# Minibinder variants against a bacterial HicB family protein

The site on this bacterial HicB family protein posed a mixed chemical problem: a binder had to accommodate nonpolar side chains, an acidic loop and exposed backbone groups within one surface. Replacements in a 90-residue minibinder were tried in succession, each candidate being built on and compared with the best design so far, called the template. All structures and binding outcomes were computed rather than measured.

Target sequence: MNTADRYTYRVVWSDEDQEYVGTVAELPSLSWLAADSAEALVGIRRLAADVVKDMEAAGETPPLPLHDRHYSGKFQVRIPPEIHRRLALEAAEDHISLNRLIAARLA

Starting binder: SSYRPFQQEKQENRAKRMTEEIIAEILEEVDAPYTIDFEKNGAELIAVVTFPELNVEPIIITRRISPMGIHYLIEFGDESFEFEARFWNQ

A model of the two together, with the target as the first chain:
């Protein structure tokens, strides 16, 4: 079972290339272009699997699929002071914590 | 590499276009003509930006690709600037 089987793939039309572009979130530099969207998906999946095999053969650790990663839900951000003040005031007016307001906005 | 020959040409064209877009943004305020010449050096794509009407050194942009990302190094004289492509326009 190749780790790339559990990676996150997308296929999006590119007006500039006049083709579909297959991409994989865990290996951001990879893409596969094809006139048919299904072909773009098959191509990028195959490419990602090959790259993972090459990394393993070179002794490199492939990225963990996004789905398999642990996310605690705790992180810090830096924002402009005026945005911080606006959010803090809005949270106070709504009688909720700043964390809860931000979580609702991000949902 | 894992790319097929035809797919490799598509990727090269896309890489040049991405690099040209970055150059255009860097030079947005420069009101002088310039030319771009591309050279491949292994896994690197090198763009040389020349200003035929100015007496200045060329700008050298090196694009290096790895599975984890695309790295740009921009050199002008003794100065340099580097970034990961996914953070351009952030």
């Amino acid at each position: 079972m190749n780790t790339a089987d559990r990676y996150t793939y997308r296929v999006v039309w590119s007006d500039e290339d006049q083709e579909y572009v297959g991409t994989v979130a865990e290996l951001p530099s990879l893409s596969w272009l094809a006139a048919d969207s299904a072909e773009a998906l098959v191509g990028i999946r195959r490419l990602a699997a090959d790259v993972v095999k090459d990394m393993e053969a070179a002794g490199e650790t492939p990225p963990l699929p996004l789905h398999d990663r642990h996310y605690s839900g705790k992180f810090q951000v830096r924002i402009p002071p005026e945005i911080h003040r606006r959010l803090a005031l809005e949270a106070a007016e709504d009688h909720i914590s700043l964390n809860r307001l931000i979580a609702a906005r991000l949902a | 590499s894992s790319y097929r020959p035809f797919q490799q040409e598509k990727q090269e064209n896309r890489a040049k276009r991405m690099t040209e877009e970055i150059i255009a943004e860097i030079l947005e305020e420069v009101d002088a003509p310039y030319t771009i010449d591309f050279e491949k050096n292994g896994a690197e794509l090198i763009a040389v930006v020349t200003f035929p009407e100015l007496n200045v050194e060329p700008i050298i942009i090196t694009r290096r690709i790895s599975p984890m990302g695309i790295h740009y190094l921009i050199e002008f004289g003794d100065e340099s600037f580097e970034f990961e492509a996914r953070f351009w326009n952030q």

## The terminal loops and fourth strand

Ser2 to Ile with Phe87 to Glu likely favored complex formation. In the binder's N-terminal loop, Ser2 had touched target Asp50 and hydrogen-bonded to target Asp54, whereas Ile2 lay against target Leu47, a suitable nonpolar partner. Neither residue at binder position 87 made a lasting contact. The replacements were not tested separately, and both entered the template.

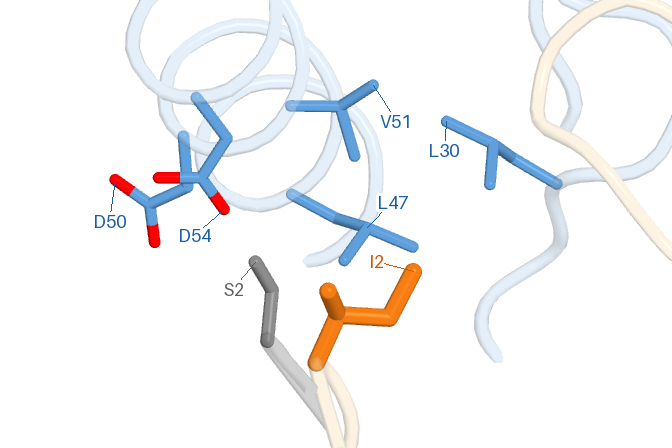
Ser2 to Ile near target Leu47, Asp50 and Asp54, with the old side chain in gray, the new one in orange and target residues in blue. Throughout, dashed lines are the polar contacts of just the one model drawn; the discussion ignores those that don't recur across predictions.

Bearing Gly69 to Ala, the binder was predicted to bind more strongly. Both residues only grazed target Ser29 from the fourth strand. Elsewhere, binder Glu87 gained a backbone hydrogen bond with target Pro28 and contacts with target Ser29 and Leu30, while binder Arg14 stopped packing against target Asp17. The less flexible alanine may have steadied the strand and its surroundings. It was carried forward.

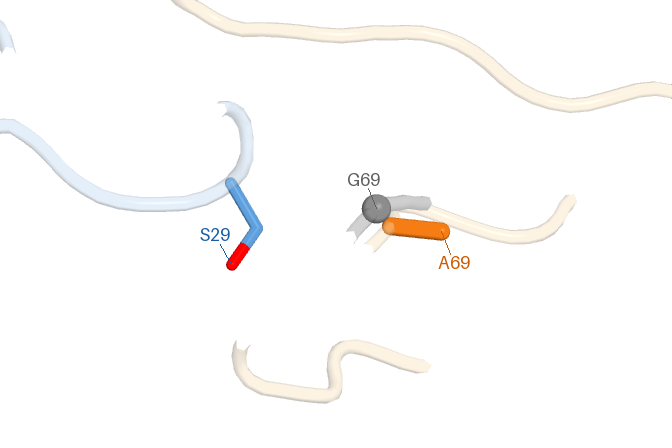
Gly69 to Ala beside target Ser29.

## The first helix and the contact loops

With Ile2 to Tyr, Lys10 to Tyr and Pro67 to Tyr, the binder was expected to bind far less tightly. In the template, Ile2 had touched target Leu47, Lys10 had formed a salt bridge with target Glu19, and Pro67 had rested on target Val51 and Met55. Three aromatic rings may have been too bulky, but the candidate had no reliable placement from which to judge.

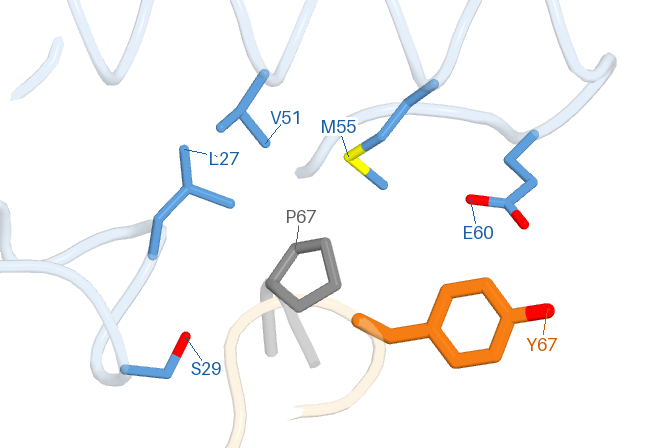
Pro67 to Tyr, overlaid on the template's pose, near target Ser29, Val51 and Met55.

Arg4 to Glu, Arg17 to Lys and Arg86 to Pro together likely disfavored complex formation by a wide margin. Binder position 4 lost most of its contact with target Trp32, although Lys17 preserved the salt bridge to target Asp17. Pro86 gave up arginine's contact with target Pro28, and neighboring Glu87 lost its hold on target Pro28, Ser29 and Leu30, suggesting a disturbed C-terminal loop.

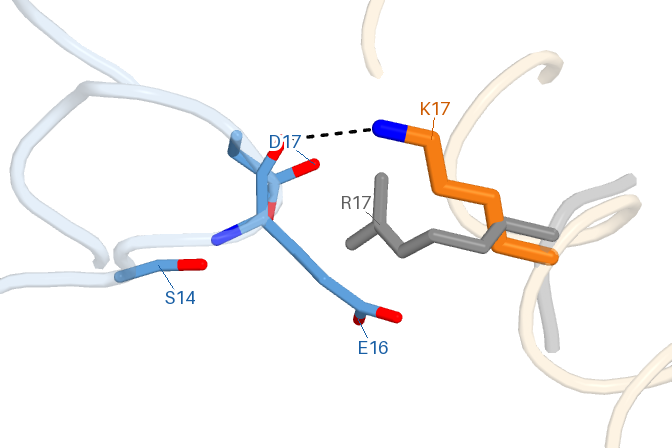
Arg17 to Lys near target Ser14, Glu16 and Asp17.

Carrying Arg17 to Lys, Pro67 to Asn and Asn89 to Gln, the binder was predicted to bind much less strongly. In the template, Arg17 had paired with target Asp17, and the backbones of Pro67 and Asn89 had bonded to target Ser29 and Arg10, respectively. Polar asparagine may have been a poor substitute for proline against target Val51 and Met55, though the modelled complex was too uncertain to show this.

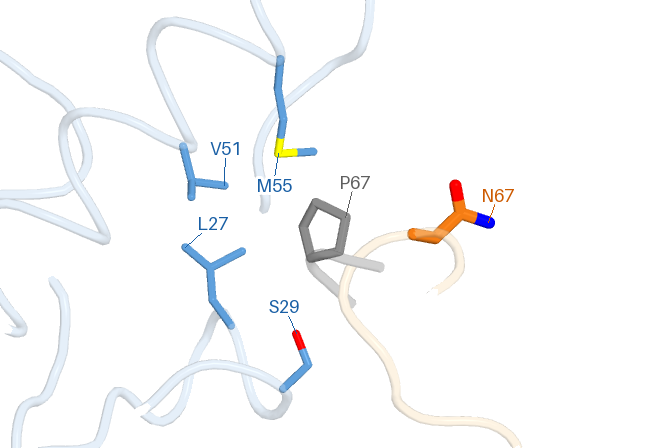
Pro67 to Asn, overlaid on the template's pose, near target Ser29, Val51 and Met55.

With Arg86 to Asp alone, the binder was expected to bind less tightly. Like proline at this position, aspartate failed to keep the contact with target Pro28, and binder Glu87 again lost its backbone bond and packing. A short acidic side chain, placed next to another acid, may have been unable to hold this loop against the target.

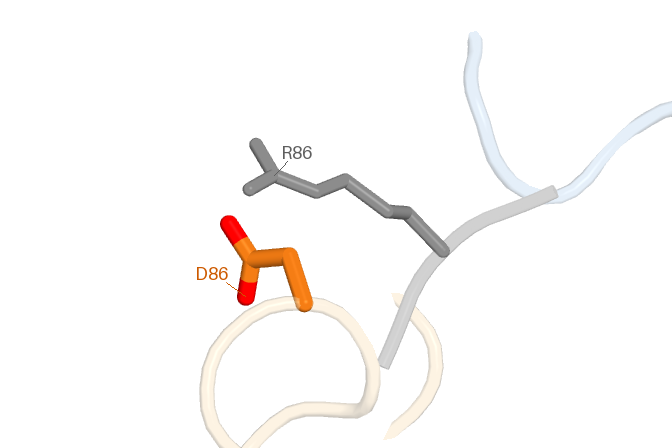
Arg86 to Asp, with the template overlaid on the candidate's pose and no target residue near enough to draw.

Arg4 to Ile, Lys10 to Gly and Trp88 to Ile together likely favored complex formation, and all three joined the template. The binder's N-terminus changed partners: position 4 moved from target Trp32 to Val51, Ile2 moved from target Leu47 to Asp54 and Met55, and the Ser1 backbone bonded to target Glu60. Binder Tyr3 left target Trp32 and Leu47. Meanwhile, Gly10 lacked lysine's salt bridge to target Glu19, and Ile88 kept only target Thr23 from tryptophan's broad footprint. The new N-terminal arrangement plausibly outweighed these losses.

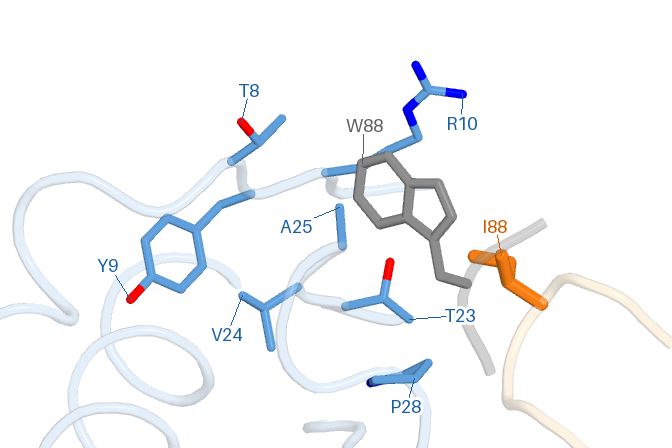
Trp88 to Ile near target Thr8, Arg10, Thr23 and Pro28.

Bearing Arg17 to His, Pro67 to Ile and Ala69 to Tyr, the binder was predicted to bind far less strongly. Histidine, usually uncharged, offered target Asp17 a hydrogen bond in place of a salt bridge. Ile67 retained proline's contacts and Tyr69 still only brushed target Ser29, but the binder's N-terminus lost the Ser1 bond and Ile2 packing. Either the lost charge or the loosened terminus could have contributed.

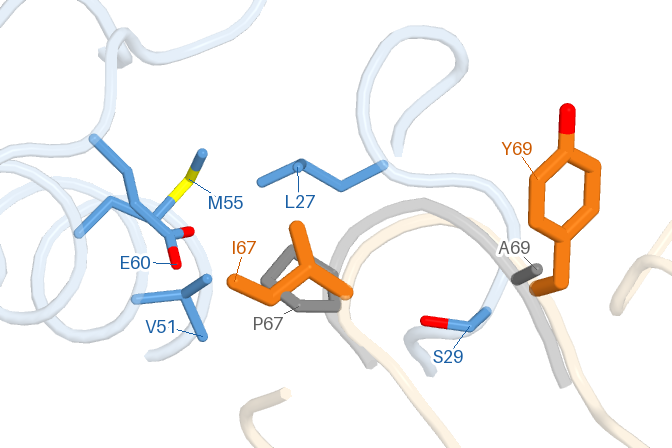
Pro67 to Ile and Ala69 to Tyr near target Ser29, Val51 and Met55.

With Glu21 to Tyr and Arg86 to Ile, the binder was expected to bind about as tightly, and the template was unchanged. On the first helix, Tyr21 exchanged a like-charge approach to target Glu16 for a hydrogen bond. Ile86 maintained the contact with target Pro28, suggesting that packing mattered more there than positive charge.

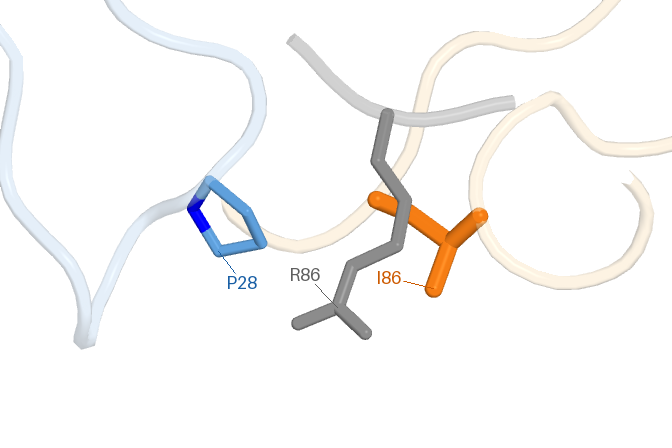
Arg86 to Ile beside target Pro28, with the template overlaid on the candidate's pose.

Glu21 to Tyr alone likely left complex formation essentially unaffected. Tyrosine lay against target Glu16 and hydrogen-bonded to it, and binder Arg17 gained a bond to that residue's backbone. These contacts looked favorable and did not explain the lack of benefit. The candidate was set aside.

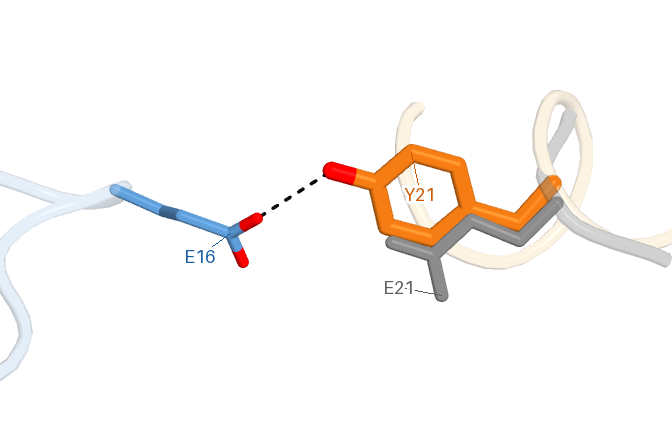
Glu21 to Tyr beside target Glu16.

## Around target Ser29 and the helical face

Carrying Ile65 to Tyr, the binder was predicted to bind less strongly. Isoleucine in the third strand had packed against target Ser29, which tyrosine hardly reached. Binder Ile2 also lost a backbone bond to target Glu60, and Ile4 left target Val51. The larger ring may have altered how the binder sat on the site.

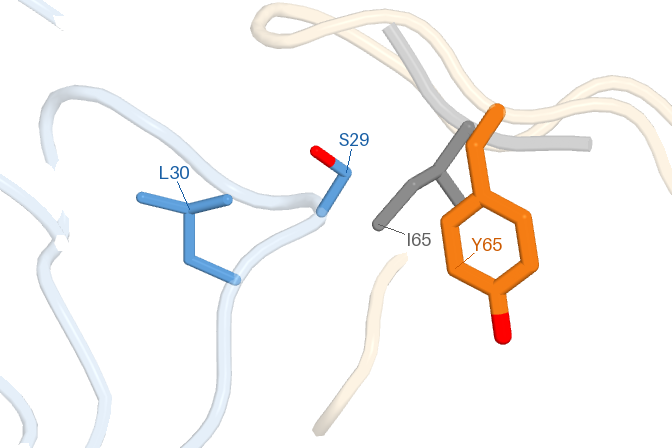
Ile65 to Tyr near target Ser29 and Leu30.

With Ile4 to Tyr and Pro67 to Leu, the binder was expected to bind much less tightly. Tyr4 kept target Val51 and added Leu47 and Asp54, but the binder shifted. Leu67 held only target Met55, the backbone bonds from binder positions 66 and 67 to target Ser29 disappeared, and Arg86 left target Pro28. The added contacts apparently could not compensate.

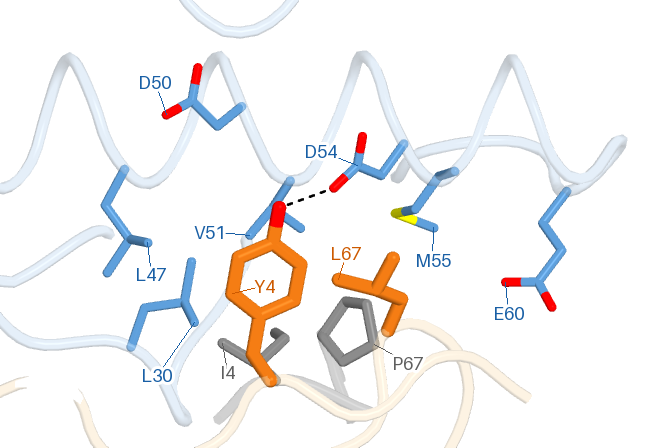
Pro67 to Leu and Ile4 to Tyr near target Leu47, Val51, Asp54 and Met55.

Gln7 to Met with Ile65 to Val likely made little difference to complex formation, and neither was kept. In the binder's N-terminal loop, Met7 retained target Trp32 and added Leu47. Val65 still packed against target Ser29, consistent with a compact, branched side chain suiting this strand.

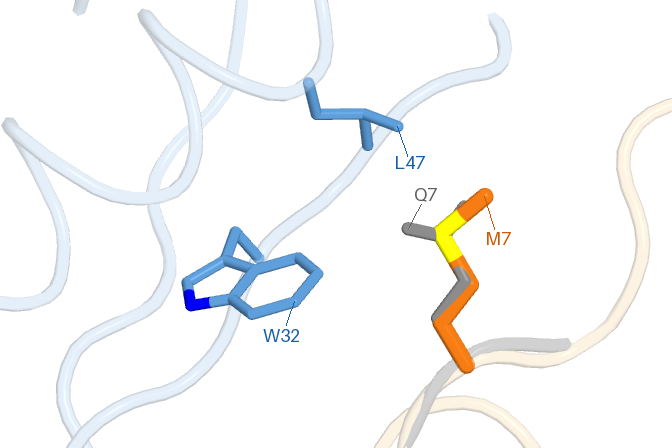
Gln7 to Met near target Trp32 and Leu47.

## The target's strands and flanking loops

Bearing Glu21 to Tyr, Met68 to Arg and Ile88 to Trp, the binder was predicted to bind more strongly, and it became the template. The restored Trp88 spread beyond target Thr23 to Thr8, Arg10, Val24, Ala25 and Pro28, pairing its backbone with that of Pro28. Arg68 kept methionine's contact with target Pro63 and added a bond to the backbone of target Thr61, while binder Glu87 lost a bond to target Ser31. Tyr21 again bonded to target Glu16; since it had been neutral alone, the gain probably came from one or both of the other replacements.

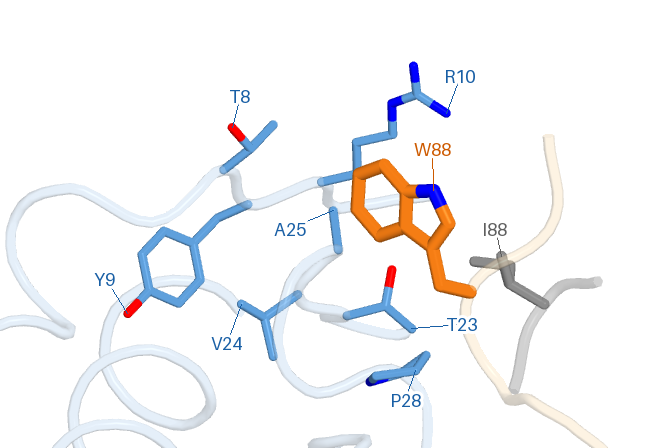
Ile88 to Trp near target Thr8, Arg10, Thr23, Val24, Ala25 and Pro28.

With Gln8 to Asn and Trp88 to Ile, the binder was expected to bind less tightly. The shorter Asn8 kept the hydrogen bond to the backbone of target Leu33 but lost glutamine's packing against target Trp32 and Leu33. Ile88 again reached only target Thr23. Reduced packing in either terminal loop could have been responsible.

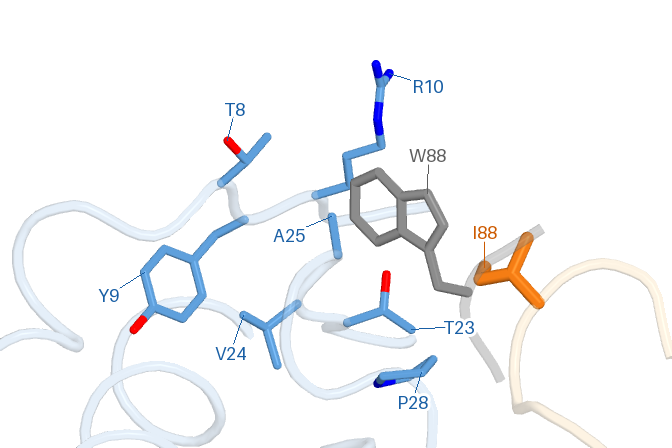
Trp88 to Ile near target Arg10, Thr23, Val24 and Pro28.

Gln8 to Met with Gln11 to Leu likely disfavored complex formation severely. The binder's two glutamines had hydrogen-bonded to the backbones of target Leu33 and Ser31, respectively, which neither nonpolar side chain could do. Leaving those groups without partners was a plausible cause, although no dependable pose emerged.

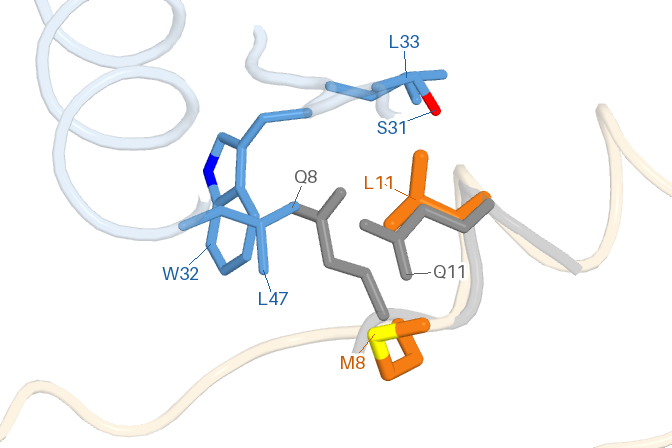
Gln11 to Leu and Gln8 to Met, overlaid on the template's pose, near target Ser31, Trp32 and Leu33.

Carrying only Gln8 to Met, the binder was predicted to bind less strongly. Methionine preserved the packing against target Trp32 and Leu33 but not the hydrogen bond, and binder Trp88 lost target Arg10, Thr23 and Val24. The amide thus seemed useful, and the milder decline suggested that Gln11 to Leu had added to the previous loss.

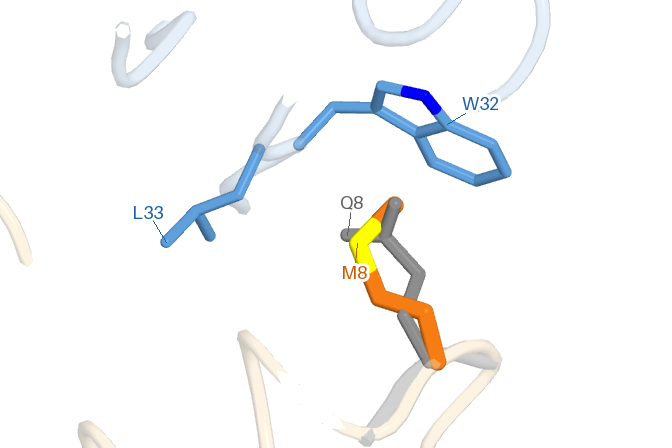
Gln8 to Met beside target Trp32 and Leu33.

With Ile2 to Met, Ile4 to Pro and Arg17 to Tyr, the binder was expected to bind far less tightly. The isoleucines had covered target Val51, Asp54 and Met55, and arginine had engaged target Glu16 and Asp17. Proline may have distorted the loop, and tyrosine could not supply a salt bridge, but the candidate could not be placed with confidence and the causes remained unresolved.

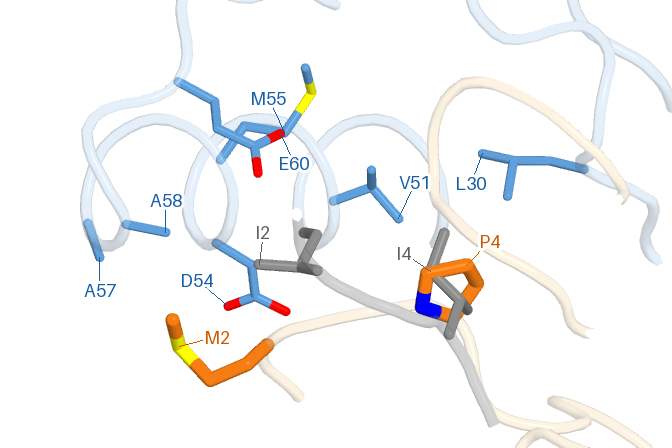
Ile2 to Met and Ile4 to Pro, overlaid on the template's pose, near target Val51, Asp54, Met55 and Glu60.

## The whole interface

The best design was the template formed by Glu21 to Tyr, Met68 to Arg and Ile88 to Trp. It was predicted to bind far more strongly than the starting binder, with a confidently modelled interface, and differed from it by carrying Ile2, Ile4, Gly10, Tyr21, Arg68, Ala69 and Glu87.

Final binder: SIYIPFQQEGQENRAKRMTEYIIAEILEEVDAPYTIDFEKNGAELIAVVTFPELNVEPIIITRRISPRAIHYLIEFGDESFEFEAREWNQ

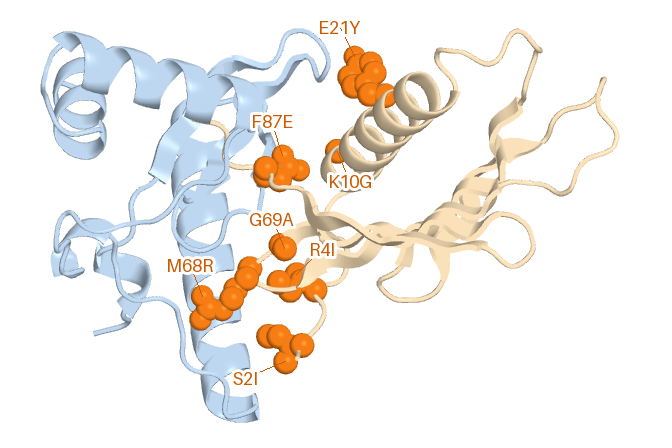
The final complex, with the target in pale blue, the binder in pale orange and side chains that differ from the start as orange spheres.

The predictions favored nonpolar binder residues Ile2, Ile4 and Pro67 against the target helix around Val51 and Met55, with Arg68 reaching the adjoining target loop, although none of these was tested alone. Near target Ser29, they favored isoleucine or valine at binder position 65, alanine over glycine at 69, and intact backbone bonds from Ser66 and Pro67. Along target Pro28, they favored a side chain able to pack at binder position 86, such as arginine or isoleucine, and backbone pairing from Glu87. Binder Trp88 gave broad coverage of the target's strands, though one improved candidate did without it.

The preferred polar contacts came from binder Gln8 and Gln11, bonding to the target backbone, and from binder Arg17 and the never-varied Arg14, pairing with target Asp17. Binder position 21 accepted glutamate or tyrosine about equally. The predictions argued against binder Met8, Tyr65 and Asp86, and probably Leu11. Every candidate that replaced binder Pro67 or Arg17 fared far worse, always alongside other replacements, so keeping both was the cautious choice.